How a Nanobody Meets a TetR/AcrR Regulator: Questions and Answers

The target is a TetR/AcrR family transcriptional regulator from Caulobacteraceae, and the sequence shown may be only one domain of it. Proteins of this family typically bind DNA and switch genes off until a small molecule releases them. The binder is a nanobody, a single antibody domain that usually grips its target through three loops, CDR1, CDR2 and CDR3.

Everything here is computed: a structure prediction model's view of the interface, not a laboratory test, settles each outcome. Whether any of these designs really binds is unknown.

Target sequence: MSRARLRRGQRLTPDARRESLLAIAGELLLEQGYLPLSVQAVADGAKVSKALVYKYFPGPHDLYNGLLEAKLGVLELRLDRALRGEQGVVALTTLAAEIYYRYVAETGPLIHLILRDRFMAGQVSHAVLAIRDRAARRFVRAVRNEFALPIRQAVACVSIGLTMPEECGRLAYQGDLDFERGAVLCRELVLGVVDVARRGGLEAHP
Starting nanobody: QVQLQESGGGLVQPGGSLRLSCAASGTARTIRGMGWYRQAPGKERELVASIKGNGITEYAESVEGRFTISRDNVKNTLYLQMNSLKPEDTAMYYCRDNFYNSWGQGTQVTVSS

Computed backbone of the complex, before any changes:
Amino acid sequence: MSRARLRRGQRLTPDARRESLLAIAGELLLEQGYLPLSVQAVADGAKVSKALVYKYFPGPHDLYNGLLEAKLGVLELRLDRALRGEQGVVALTTLAAEIYYRYVAETGPLIHLILRDRFMAGQVSHAVLAIRDRAARRFVRAVRNEFALPIRQAVACVSIGLTMPEECGRLAYQGDLDFERGAVLCRELVLGVVDVARRGGLEAHP
Amino acid sequence: QVQLQESGGGLVQPGGSLRLSCAASGTARTIRGMGWYRQAPGKERELVASIKGNGITEYAESVEGRFTISRDNVKNTLYLQMNSLKPEDTAMYYCRDNFYNSWGQGTQVTVSS
Repeated sequence: MSRARLRRGQRLTPDARRESLLAIAGELLLEQGYLPLSVQAVADGAKVSKALVYKYFPGPHDLYNGLLEAKLGVLELRLDRALRGEQGVVALTTLAAEIYYRYVAETGPLIHLILRDRFMAGQVSHAVLAIRDRAARRFVRAVRNEFALPIRQAVACVSIGLTMPEECGRLAYQGDLDFERGAVLCRELVLGVVDVARRGGLEAHP
Repeated sequence: QVQLQESGGGLVQPGGSLRLSCAASGTARTIRGMGWYRQAPGKERELVASIKGNGITEYAESVEGRFTISRDNVKNTLYLQMNSLKPEDTAMYYCRDNFYNSWGQGTQVTVSS
């Protein structure tokens, strides 16, 4: 008797079970607002044993790296699709910000919440970091090339600019800002960051 | 998009209680930031109670201590428990979803002897 036989047809696949646990953990985390979750709470929410949760997420940070990888993976796919062929900084940044804003506003601020929590300090997986770094490099390169900014200034502008869709999206998700007003605000703030970057490129290069 | 349906209004004597409900449908999104508003004849619509996404509540001074806002995320329903009702509480009561900026149709509350 093999494991493949036990996985078929009559039970959730391992991938479907893992996805279900991630979805439940995401909902609990959005409600709780900090890390870590109680493993028992995750088990209860998914109506499974703690042993099954540990089977899929044996390390204390594996659940949260799994969430990050899943959420960043979906975002990366949406950005790749929407930004194909875009070359100007204004078009790239505003379209990317709109996509990220919508993602956060509709599904919650999980990426931001997990990445900034002290529990995850030094514990973010290489797979998650690679996804994040790919996205950041694209925008940094665009800002550097179009505005001739020094690398440190371009990184700072992109890093600050990313906070606009994250925070506007969080406010909309919570209902502290309506969806349409949040989209307008996010776009205007991102354009402001781009304008600051353009003026920085006119001053000097170290 | 969201559809909001209020219920639970009616005629009640002064000092009585009512519980209003606002059922949200037409969306996969669980309700979060919501509010109850009321409009008496000849007056402007005013905020009665609100609940933010993080659960923090706020009340108009005229209802504080008598009314309690709450939500049930499983049923996707907002509630307003109204105790010690006064004739001044007579109004059409509306729920509002802040994310969609959408209103329900309203439910009438009438407090009279």

Residues are counted sequentially along each chain, not by an antibody numbering scheme. In its predicted pose, the starting design sits on a stretch of the target running from A172 to F179, with A105 alongside. From CDR1, the side chain of binder R29 hydrogen-bonds to the backbone of target Y173, R32 hydrogen-bonds to Y173 and rests against it, and G33 pairs backbone to backbone with Q174. In CDR2, G53 makes a similar backbone pairing with Q174. In CDR3, N98 hydrogen-bonds to the backbone of G175, F99 lies against A105, A172 and F179 while its backbone pairs with F179, and N101 sits against D178.

Each round tests mutations on the baseline, the best design so far. Try to guess each answer before reading it.

Round 1. What do R29→I/N101→Y, in CDR1 and CDR3, do to the starting design? Result: computed binding goes down by a large margin, and the baseline stays. R29 had bonded to the backbone of Y173 and N101 had rested against D178; with I29 and Y101, the model cannot place the interface reliably. One likely factor is that isoleucine's side chain cannot hydrogen-bond, though the pair is not separated.

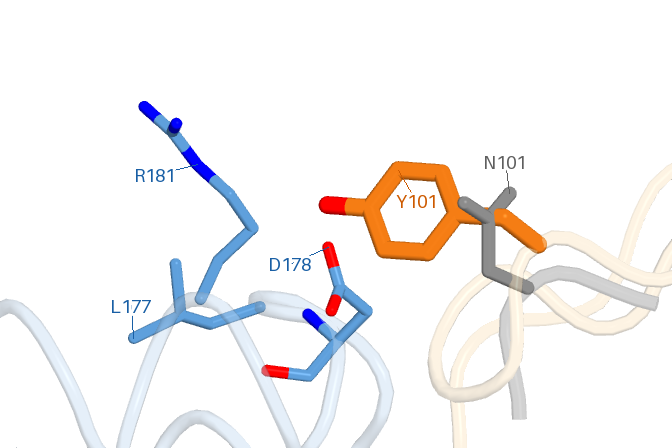
Close-up of N101→Y laid onto the earlier pose, with the old side chain gray, the new one orange, and target residues L177, D178 and R181 blue. Throughout, dashed lines are the polar contacts of just the one model drawn; the text counts only contacts that most of the models share.

Round 2. Would R29→K/R32→Y, both in CDR1, suit the target better? Result: no, computed binding drops sharply and the baseline is kept. Both arginines had engaged Y173, and neither K29 nor Y32 has a dependable position. Lysine keeps the positive charge at 29 but tyrosine gives it up at 32, which may matter; the round cannot say which change does the harm.

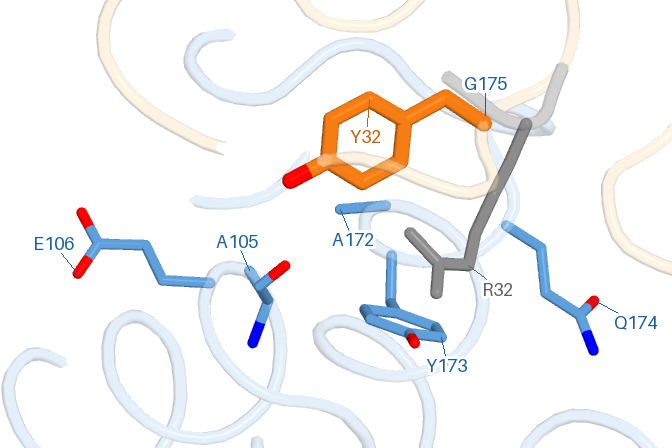
Close-up of R32→Y laid onto the earlier pose, near target residues E106, Y173 and Q174.

Round 3. What follows from R32→W/G33→S, neighbors in CDR1? Result: a steep fall in computed binding, so the baseline is unchanged. R32 had bonded to Y173 and G33 had paired with the backbone of Q174; the model now settles on no trustworthy arrangement. Tryptophan is large and aromatic but uncharged, so bulk beside Y173 is perhaps no substitute for arginine.

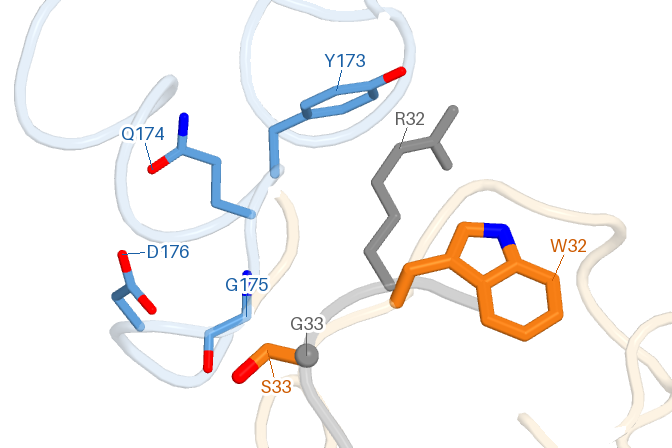
Close-up of R32→W/G33→S laid onto the earlier pose, near target residues Y173, Q174 and D176.

Round 4. And if the residue at 32 is small, as in R32→S/G33→S? Result: computed binding again goes far down, and the baseline remains. The same contacts with Y173 and Q174 are at stake, and neither serine is placed with confidence. Serine is polar but short and uncharged, so it probably cannot replace arginine's reach.

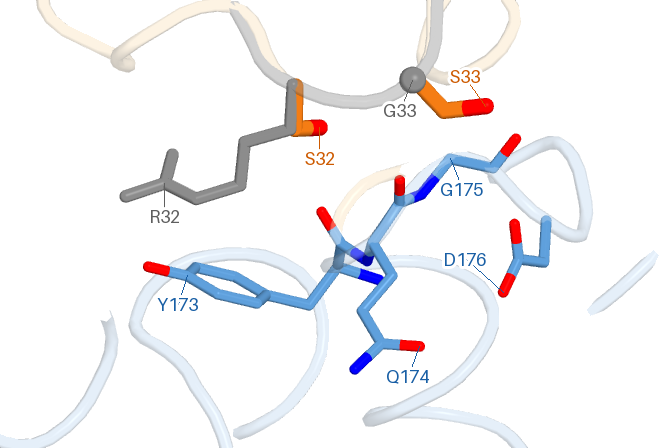
Close-up of R32→S/G33→S laid onto the earlier pose, near target residues Y173, Q174 and G175.

Round 5. How does the design respond to R29→F/F99→V, in CDR1 and CDR3? Result: badly, with a large loss of computed binding; the baseline holds. R29 had met Y173, and F99 had covered A105, A172 and F179. Neither replacement has a reliable pose. Valine is smaller than phenylalanine and has no ring, so it likely fills this nonpolar patch less well.

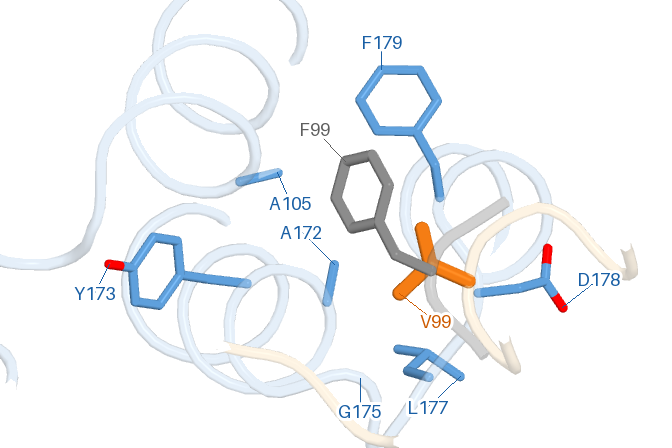
Close-up of F99→V laid onto the earlier pose, near target residues A105, A172 and F179.

Round 6. What do K52→N/G53→T do in CDR2? Result: they send computed binding far down, and the baseline is retained. K52 had only light contact with Q174 and D176, while G53 had paired with the backbone of Q174; the new residues have no firm placement. Asparagine lacks lysine's positive charge, which may have suited the acidic D176.

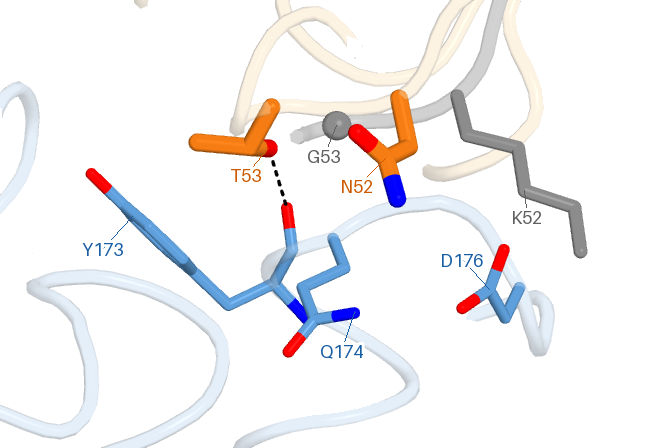
Close-up of K52→N/G53→T, near target residues Y173, Q174 and D176.

Round 7. Are gentler swaps tolerated, such as G53→S/F99→L in CDR2 and CDR3? Result: not here; computed binding falls heavily and the baseline stands. G53 had paired with Q174, and F99 had covered A105, A172 and F179, but the model is no longer sure of either region. Leucine is nonpolar yet not aromatic, so the ring itself may count.

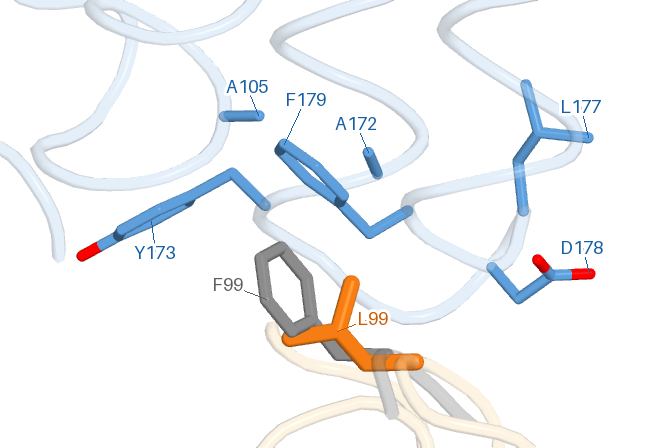
Close-up of F99→L laid onto the earlier pose, near target residues A105, A172 and F179.

Round 8. What if the ring is kept, in R29→N/F99→Y? Result: computed binding goes down, plainly though less drastically than in the rounds above, and the baseline stays in place. The contacts of R29 with Y173 and of F99 with its nonpolar patch are no longer predicted securely. Tyrosine adds a polar hydroxyl, which may sit poorly among A105, A172 and F179.

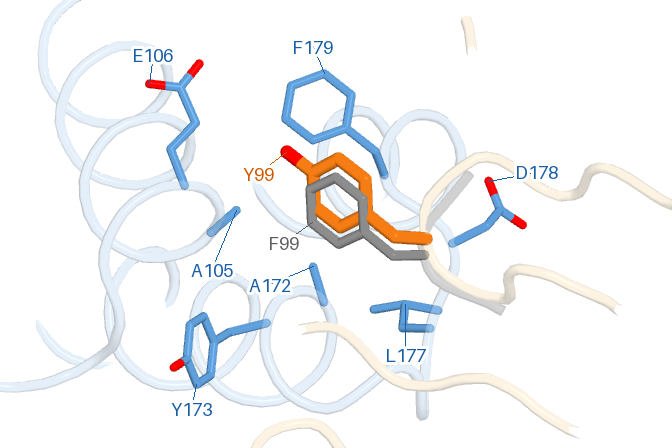
Close-up of F99→Y, near target residues A105, A172 and F179.

Round 9. Can the two glycines carry side chains, as in G33→R/G53→S? Result: computed binding collapses, leaving the baseline as it was. Both glycines had paired through their backbones with Q174, and neither R33 nor S53 is confidently positioned. Glycine has no side chain, so any replacement adds bulk that could crowd these close backbone contacts.

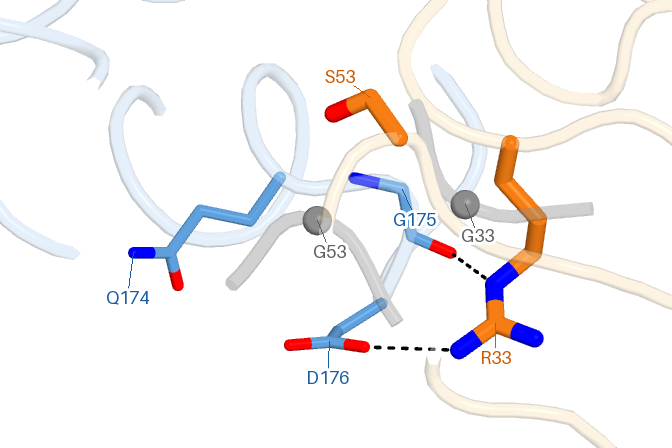
Close-up of G33→R/G53→S, near target residues Q174, G175 and D176.

Round 10. What is the effect of R32→A/F99→L, in CDR1 and CDR3? Result: a large decrease in computed binding, with no change of baseline. R32 had bonded to Y173, and F99 had lain against A105, A172 and F179; the model commits to neither new residue. Alanine loses both arginine's charge and its length, a probable cost at 32, but L99 may contribute too.

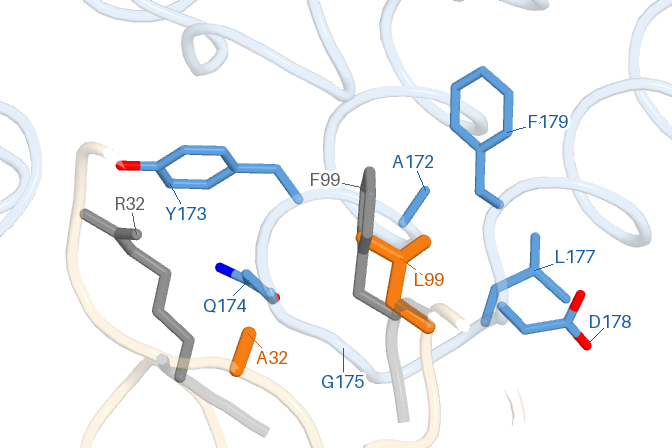
Close-up of R32→A/F99→L laid onto the earlier pose, near target residues A172, Y173 and F179.

Round 11. What do T30→V/N54→D, in CDR1 and CDR2, do? Result: computed binding goes up, and this design becomes the new baseline. Neither original residue had a steady contact with the target. V30 still has none, while D54 lightly meets Q174, and the backbone of neighboring G53 gains a hydrogen bond to D176. These modest changes only partly explain the gain, and the two mutations are not separated.

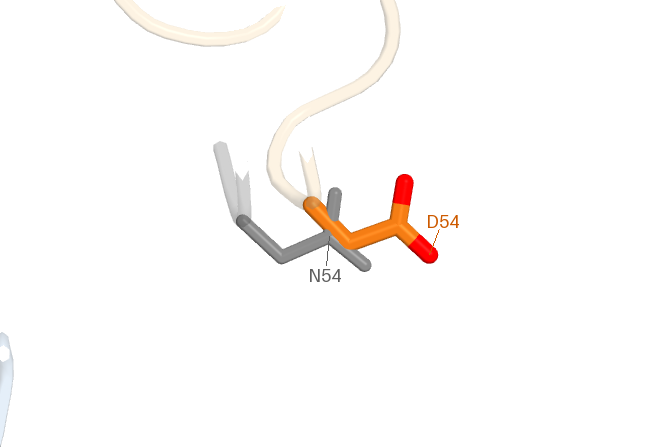
Close-up of N54→D, with no target residue close enough to be drawn.

Round 12. On this new baseline, what do D54→G/N101→R do? Result: computed binding goes far down, so the baseline is not replaced. D54 had touched Q174 slightly and N101 had rested against D178; both positions lose their confident placement. Arginine's charge is opposite to that of D178, yet this does not rescue the pair, perhaps because its side chain is much larger than asparagine's.

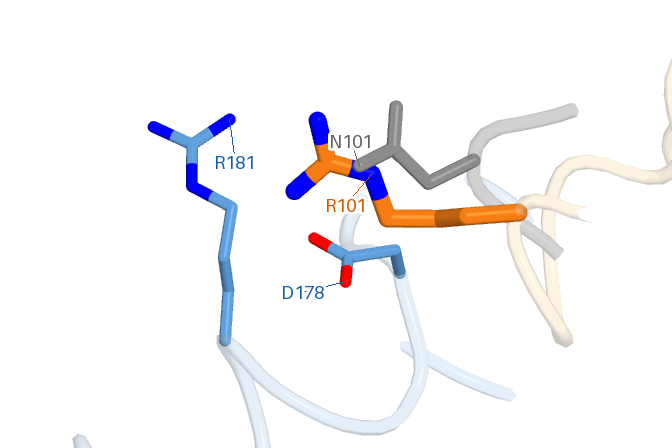
Close-up of N101→R, near target residues D178 and R181.

Round 13. Do R32→V/N101→H fare differently? Result: no, the loss of computed binding is again large, and the baseline carries on. R32 had bonded to Y173 and rested against both Y173 and Q174, and N101 had met D178. The model offers no credible pose for V32 or H101. Valine is uncharged and cannot hydrogen-bond through its side chain, a likely handicap at 32.

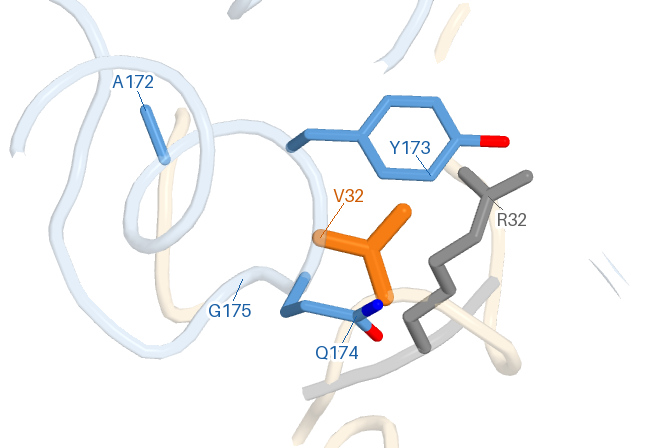
Close-up of R32→V laid onto the earlier pose, near target residues Y173, Q174 and G175.

Round 14. What happens with G33→V/N101→Y? Result: computed binding drops steeply, and the baseline survives. G33 had paired with the backbone of Q174 and N101 had rested against D178, and neither contact is predicted dependably now. Both new side chains are bulkier than the old ones, so crowding is a reasonable guess.

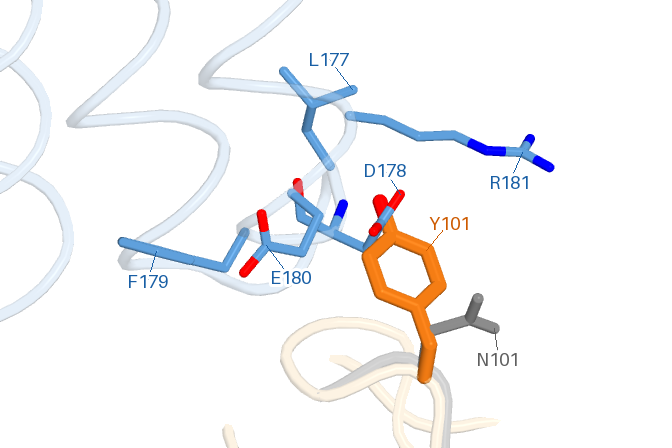
Close-up of N101→Y laid onto the earlier pose, near target residues L177, D178 and R181.

Round 15. What do I31→K/N98→R, in CDR1 and CDR3, bring? Result: computed binding goes up, and the baseline moves to this design. R98 keeps what N98 had, a hydrogen bond to the backbone of G175 and contact with that residue, while K31, where I31 had no steady contact, lightly meets E106 and Y173. The whole pose also shifts. R32 trades its bond with Y173 for one to the backbone of E106, G33 pairs with the backbone of Y173, and K52 now rests against Q174; R29 loses its bond to Y173. Added positive charge near acidic E106 may help, but the mutations are not isolated.

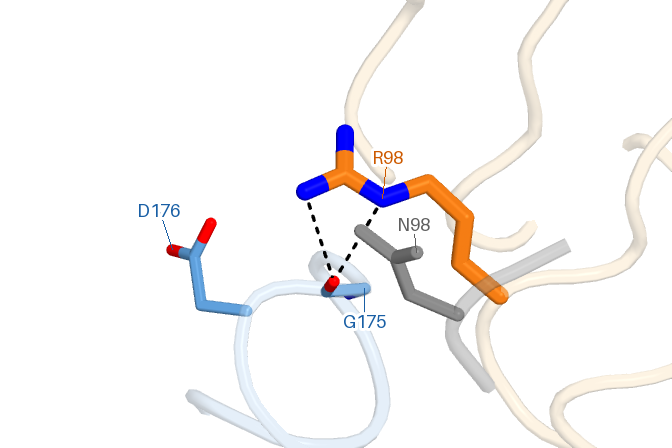
Close-up of N98→R, near target residues G175 and D176.

Round 16. What do K31→L/R32→E do to this baseline? Result: computed binding falls by a wide margin, and the baseline is kept. K31 had brushed E106 and Y173, and R32 had bonded to the backbone of E106 and rested against Y173; the model trusts neither replacement's position. Glutamate puts a negative charge near acidic E106, so repulsion is a plausible cause.

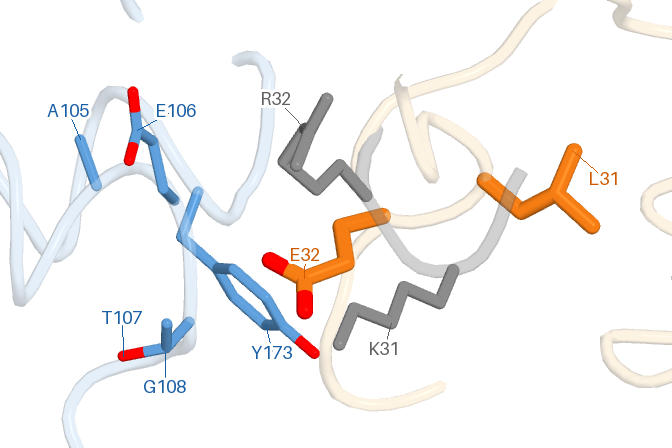
Close-up of K31→L/R32→E laid onto the earlier pose, near target residues A105, E106 and Y173.

The best design overall is therefore the one from round 15, carrying T30→V, N54→D, I31→K and N98→R. Its computed binding is far above that of the starting design, though its predicted interface is only moderately confident.

Final nanobody: QVQLQESGGGLVQPGGSLRLSCAASGTARVKRGMGWYRQAPGKERELVASIKGDGITEYAESVEGRFTISRDNVKNTLYLQMNSLKPEDTAMYYCRDRFYNSWGQGTQVTVSS

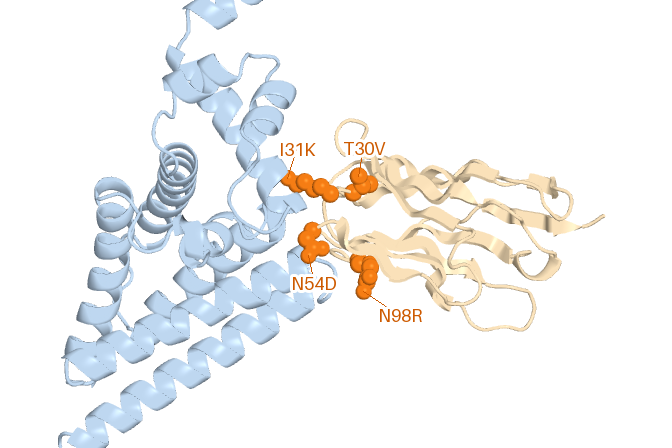
The whole final complex, with the target pale blue, the binder pale orange, and the side chains that differ from the start shown as orange spheres.

What does this target want from a binder? The predictions favor arginine at 32, resting against Y173 and bonding nearby; aromatic, aliphatic, small and acidic replacements all came with losses. They favor phenylalanine at 99, against A105, A172 and F179, over valine, leucine or tyrosine. They favor glycine at 33 and 53, where every added side chain accompanied a loss, and asparagine at 101 beside D178, where larger residues did no better. All these losses came from paired mutations, so no single position is proven responsible.

Positive charge also appears to suit the acidic parts of the site: in the final model K52 forms a salt bridge with D176, and framework R71 forms one with E31. R98 holds the backbone of G175, and D54 hydrogen-bonds to Q174. Position 29 is less clear: its replacements all came with losses, yet the best design no longer uses its bond to Y173. The predictions advise against bulk at the two glycines, negative charge at 32, and trading away the ring of F99.